Designing a minibinder for a Veillonella montpellierensis HTH protein

The target is an HTH hxlR-type domain-containing protein from Veillonella montpellierensis.

Target sequence: MGTVKAGFQLLHGLVKLKWVPEILLALHEESKSFSHILSAIPLLSPTELNRKLKLLQQEQIIEKRKDGRYRLLCYGEDVVAICELLVDFYQRHHEKQVS

Starting binder: GLTKEEAIEIAEGDYDKIFEGDGSEEYEDKMYQKLFERVEKLMNYLAVNKPNSSEYKELYKKYIALENGEIKDPDEKSRIAWRLILSQKELIKQ

Structure prediction before any mutation:
């Protein structure tokens, strides 16, 4: 029970940050350079992305490869997998009420 | 002034090199200055080559807001500068 709440708080603390879910999903699709991530997320600023990429690298969620492209590490893949389950849960239990 | 081909080269430059950084405030300011230098060069090209375009006039307003220091938020500054370059590129290619 305490571990479930701690797990939710860990996940929420990351995905509540602006642009973080979008960045992780973009990298899940394929590894991307900085400018490619910007193209995938039109309202994202270079300054915001720079800060988020620093944070995500510090937390070992992503890494920058030698070719300059960013990729998800295991932690990042696990976060995306949970987010995809949340999307599925939402679609199964809420979508019937949307018009 | 710049030829159309030279303006396109500036607009399509290797921005990943400009964006490489460590997330520090010092780096973010240098990144912005490099972006703004390109915005300025492309704006000068458009001023000569498309002065009557409504798109140019709209871009010019945003450029002046940056130049005059009216926008202080680093996130907004870099967003506007980057989006200006993208829009300038589109207008140059027309």
């Amino acid at each position: 029970m305490g571990t479930v709440k701690a797990g939710f708080q860990l996940l929420h603390g990351l995905v509540k940050l602006k642009w973080v879910p979008e960045i992780l999903l973009a990298l899940h699709e394929e590894s991307k350079s900085f400018s490619h991530i910007l193209s995938a997320i039109p309202l994202l600023s270079p300054t915001e992305l720079n800060r988020k990429l620093k944070l995500l690298q510090q937390e070992q969620i992503i890494e920058k490869r030698k070719d300059g492209r960013y990729r998800l590490l295991c932690y990042g893949e696990d976060v995306v997998a949970i987010c995809e389950l949340l999307v599925d849960f939402y679609q199964r239990h809420h979508e019937k009420q949307v018009s | 002034g710049l030829t159309k081909e030279e303006a396109i080269e500036i607009a399509e430059g290797d921005y990943d090199k400009i964006f490489e950084g460590d997330g520090s405030e010092e780096y973010e300011d240098k990144m912005y200055q490099k972006l703004f230098e390109r915005v300025e060069k492309l704006m000068n090209y458009l001023a000569v080559n498309k002065p009557n375009s409504s798109e140019y006039k709209e871009l010019y307003k945003k450029y002046i807001a940056l130049e005059n220091g009216e926008i202080k938020d680093p996130d907004e500054k870099s967003r506007i500068a980057w989006r200006l370059i993208l829009s300038q590129k589109e207008l140059i290619k027309q």

Every structure and binding outcome here is a computed prediction, with no measurement behind it.

Assume E28Y and W82I are introduced into the starting binder. Does binding drop?

Prediction: Yes, sharply. In the parent, E28 forms a salt bridge with target R51, and W82 rests against target L38 and P46. The mutations remove a charge and a broad ring, and no reliable complex emerges. Either could be responsible.

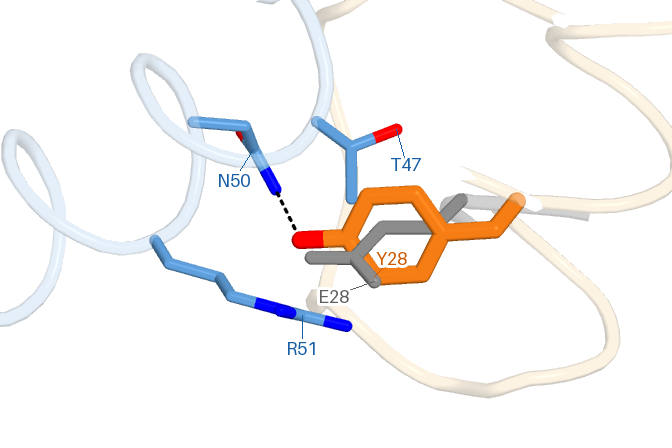
E28Y near target T47 and R51, with the old side chain gray, the new one orange and target residues blue. The close-ups each come from a single predicted structure, whose polar contacts are dashed; the text counts only contacts that most of the models share.

Is binding better after R79H, or not?

Prediction: Not better; about the same, so the parent stays. Histidine gives up arginine's salt bridge to target E48 but still touches S45, and its hydrogen bond goes to the backbone of P42 instead of L43. That salt bridge seems dispensable.

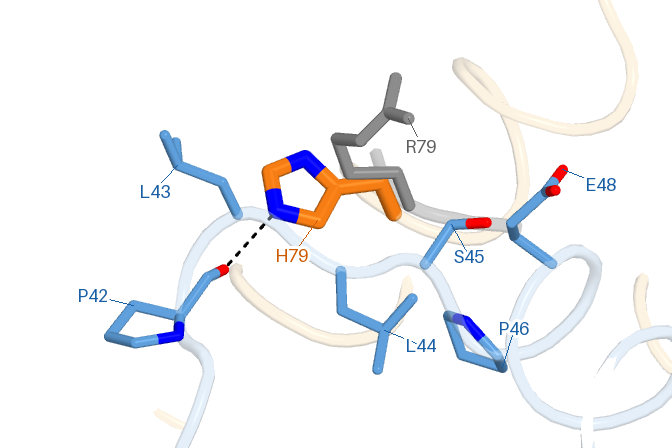
R79H near target P42, L43, S45 and E48.

Are F19Y and R79Q tolerated without loss of affinity?

Prediction: No, affinity is lost. Tyrosine keeps target F34 and P46 and reaches N50, but leaves S35 and L38. Glutamine leaves the target's L43–S45 loop and only grazes K18. Either loss could matter.

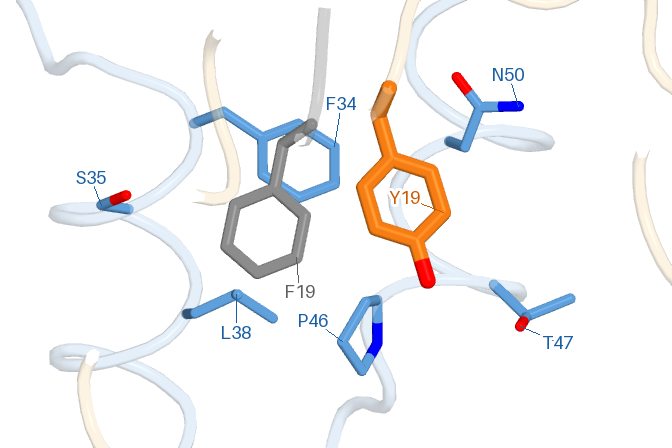
F19Y near target F34, L38, P46 and N50.

What's the binding verdict on P74Y with W82K?

Prediction: Unfavorable: much weaker binding, with no dependable docking. Binder P74 only brushes target T47, whereas W82 covers L38 and P46. Lysine's charge probably suits that nonpolar patch poorly, though P74Y may also contribute.

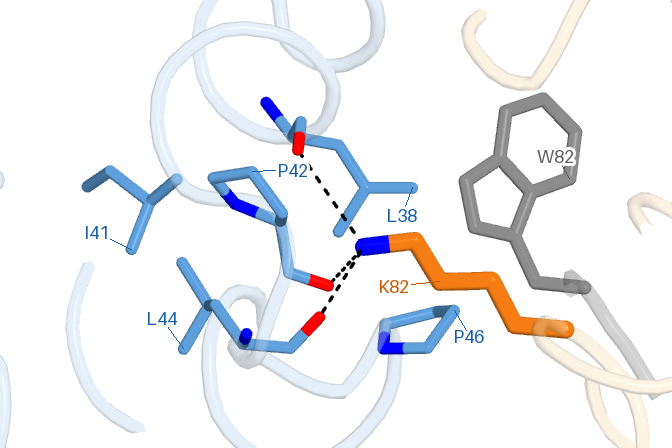
W82K near target L38 and P46.

Suppose F19M is introduced. Does binding drop?

Prediction: No, it rises, and this mutant becomes the parent. Methionine keeps the contacts with target F34, L38 and P46. The binder backbone at 19 and 21 now hydrogen-bonds to target N50, while binder E20 gains contacts with F34 and Y70. A flexible nonpolar chain may let this stretch settle more closely.

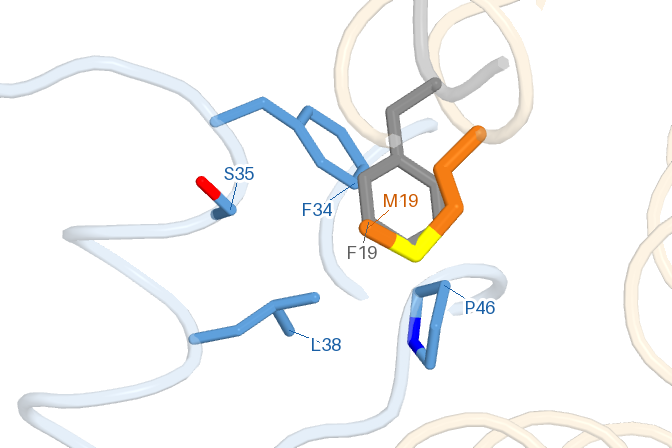
F19M near target F34, L38 and P46.

Does D75H make binding better, or not?

Prediction: Not better; essentially unchanged, and the parent is kept. Histidine still touches target T47 and removes a like-charge pairing with E48, but the salt bridges from binder positions 75 and 28 to target R51 disappear. The effects may cancel.

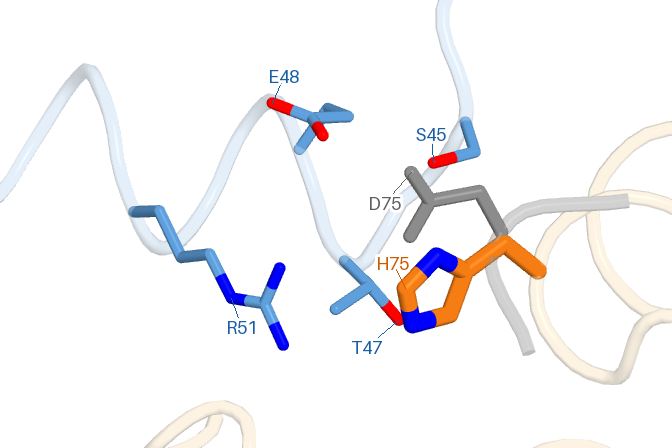
D75H near target T47, E48 and R51.

Can the binder take E20M and R79Q without losing affinity?

Prediction: No, the loss is large, and no convincing complex forms. Methionine cannot reproduce E20's salt bridge to target K64 and is a poor substitute in its hydrogen bond to Y70. R79's packing along target L43–S45 is also at stake, so the cause remains open.

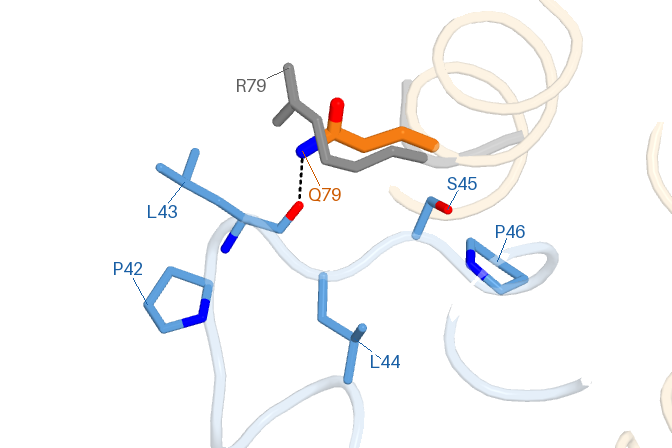
R79Q near target L43, L44 and S45.

What's the verdict on M19T?

Prediction: Unfavorable: far weaker binding, with no trustworthy placement on the target. Threonine is short, branched and polar, and probably cannot span target F34, L38 and P46 as methionine does.

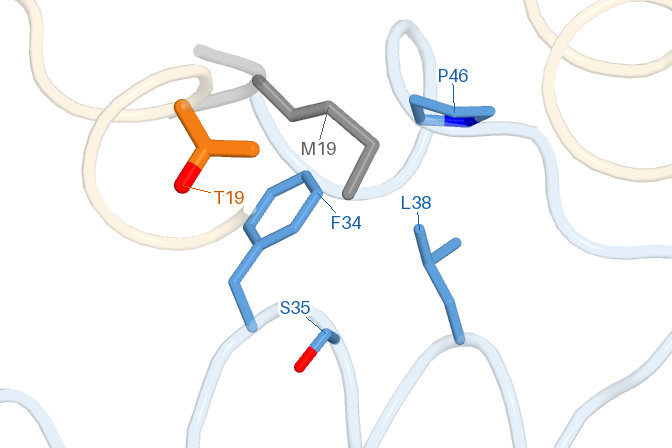
M19T near target F34, L38 and P46.

Assume E20P is introduced. Does binding fall?

Prediction: Yes, steeply. Proline merely grazes target K64, giving up the salt bridge and the contacts with F34 and Y70. Binder M19 also loses its backbone hydrogen bond to target N50, suggesting that proline disturbs the loop as well.

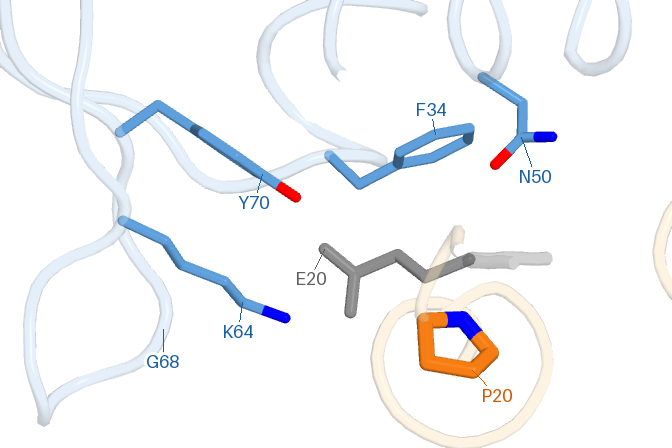
E20P near target F34, K64 and Y70.

Is binding better after L59M and S78P, or not?

Prediction: Better, yes, and both mutations pass into the new parent. Position 59 makes no lasting target contact before or after. Proline at 78 keeps serine's contact with target P46 but loses its hydrogen bond to T47. The contacts do not explain the gain, and neither mutation can be credited alone.

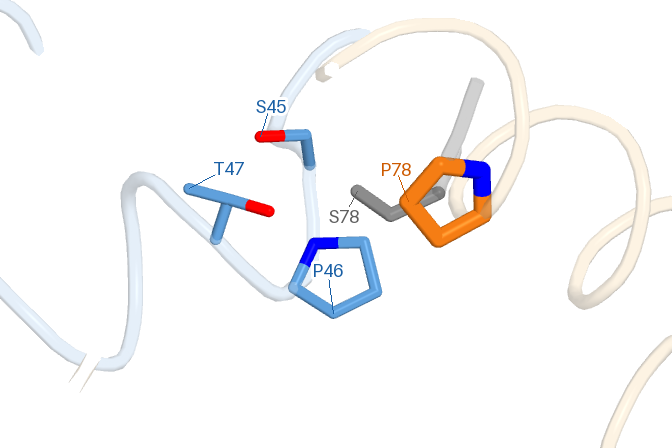
S78P near target P46 and T47.

Is R79Y tolerated without loss of affinity?

Prediction: No, affinity falls. Tyrosine retains the hydrogen bond to the backbone of target P42 and the packing along L43–S45. Elsewhere, binder M19 loses touch with target S35, and binder R83 with P42. The bulky ring may shift the fit, but the explanation is uncertain.

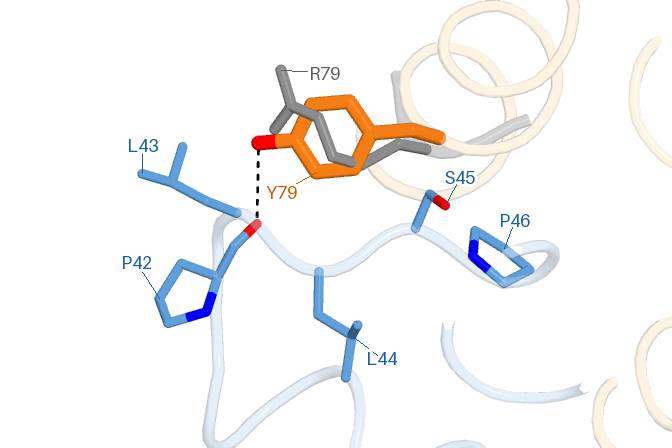
R79Y near target P42, L43, L44 and S45.

What's the binding verdict on D16N, G21D and G23D together?

Prediction: Unfavorable: much weaker binding, and the docking becomes unreliable. In the parent, D16 hydrogen-bonds to target S33 and S35, the G21 backbone bonds to N50, and G23 has no persistent contact. Neutralizing D16 could weaken its bonds, and replacing glycines could strain the loop, but these effects cannot be separated.

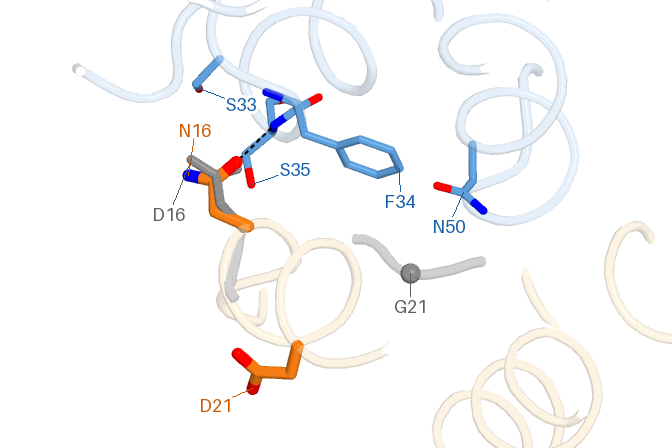
D16N and G21D near target S33, S35 and N50.

Suppose M31F is introduced. Does binding drop?

Prediction: Yes, by a wide margin. Both side chains lie against target P46, and the only contact lost is between binder M19 and target S35. That hardly explains so large a fall; the rigid ring may fit poorly within the binder.

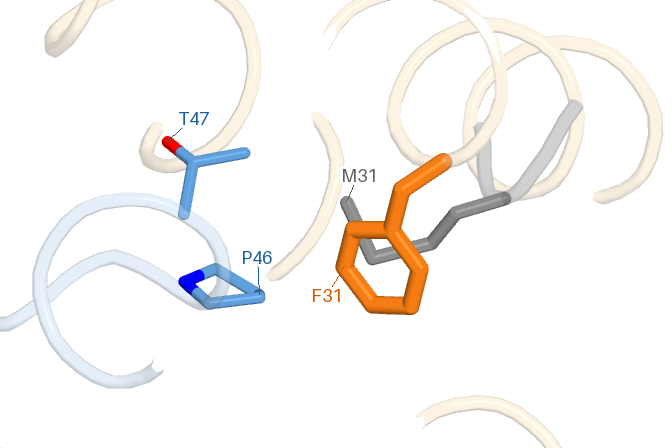
M31F near target P46 and T47.

Is binding better with M19A and E20L, or not?

Prediction: Not better; far worse. Alanine loses methionine's hold on the patch around target F34, L38 and P46. Leucine touches N50 and Y70 but lacks glutamate's salt bridge and hydrogen bond. The binder shifts, with its Y15 taking over the vacated patch and its P78 leaving target P46. Both mutations plausibly contribute.

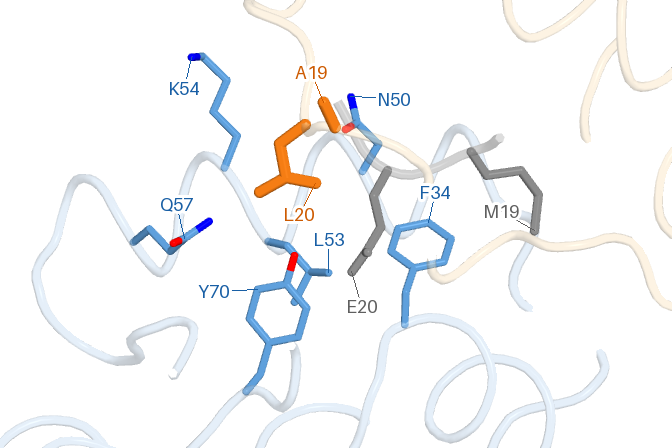
M19A and E20L near target F34, N50 and Y70, with the old binder laid onto the new pose.

Are E28D, Q33E and P78T tolerated without loss of affinity?

Prediction: Yes, affinity even improves, and all three enter the parent. Aspartate at 28 still touches target T47 but drops glutamate's hydrogen bond, while binder D75 gains one to T47. Threonine at 78 contacts both P46 and T47, where proline met only P46. Binder position 33 stays out of steady contact. A better fit around T47 is plausible, though no single mutation is isolated.

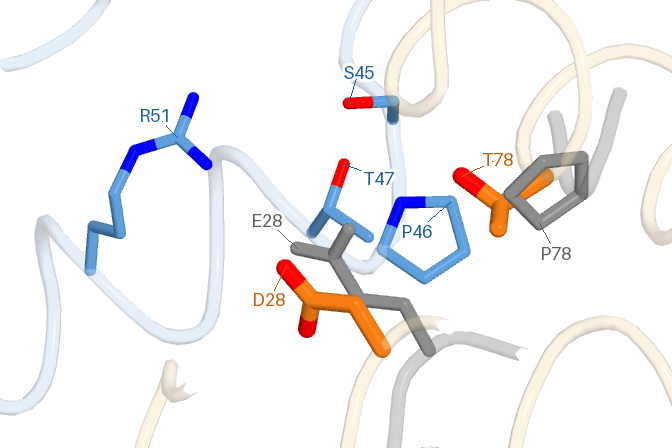
P78T and E28D near target P46, T47 and R51.

What's the verdict on D28Q?

Prediction: Unfavorable: weaker binding, so D28 stays. Glutamine gains a hydrogen bond to target T47, but binder D75 loses its own, along with its packing against E48, and binder T78 loses contact with T47. In this parent, the longer, neutral side chain may displace more useful neighbors.

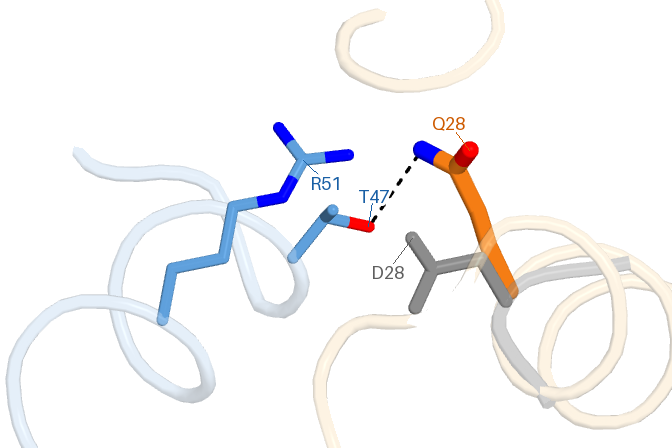
D28Q near target T47 and R51.

The best design overall carries F19M, E28D, Q33E, L59M and S78T, the last reached by way of proline. It is predicted to bind far better than the starting binder, with a confidently modelled interface.

Final binder: GLTKEEAIEIAEGDYDKIMEGDGSEEYDDKMYEKLFERVEKLMNYLAVNKPNSSEYKEMYKKYIALENGEIKDPDEKTRIAWRLILSQKELIKQ

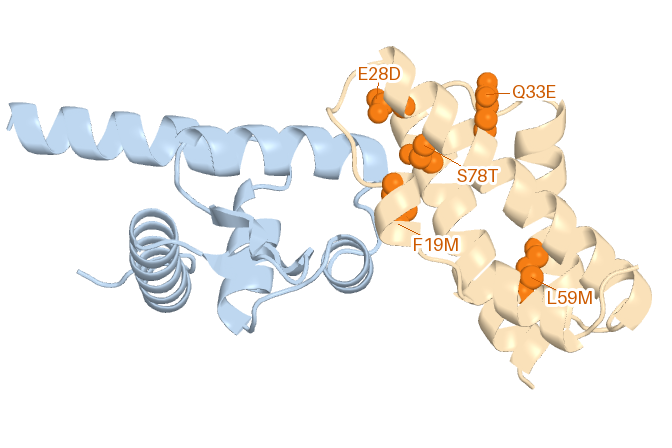
The final complex, with the target pale blue, the binder pale orange and side chains that differ from the start as orange spheres.

So what does this target want from a binder?

The predictions favor flexible nonpolar coverage of target F34, L38 and P46. Methionine at binder position 19 does better than phenylalanine and far better than threonine, and at 31 it does far better than phenylalanine. W82, which ends up against target S35 and L38, is worth retaining, although it was only replaced alongside other mutations.

Around that patch, the predictions favor E20 for target K64 and Y70, with the binder backbone at 19 and 21 bonding to N50. D16 supplies hydrogen bonds to target S33 and S35, though its contribution was never isolated. Near target T47, the favored arrangement is the compact polar set D28, D75 and T78, with D75 also pairing with R51. Along the target's P42–S45 loop, R79 and R83 provide packing. Histidine was about neutral at 75 and at 79 in earlier parents, so not every salt bridge appears essential.

The predictions argue against short side chains at 19, proline or nonpolar replacements at 20, phenylalanine at 31, tyrosine at 79 and glutamine at 28. Both mutants containing R79Q also fared worse, though each carried another mutation.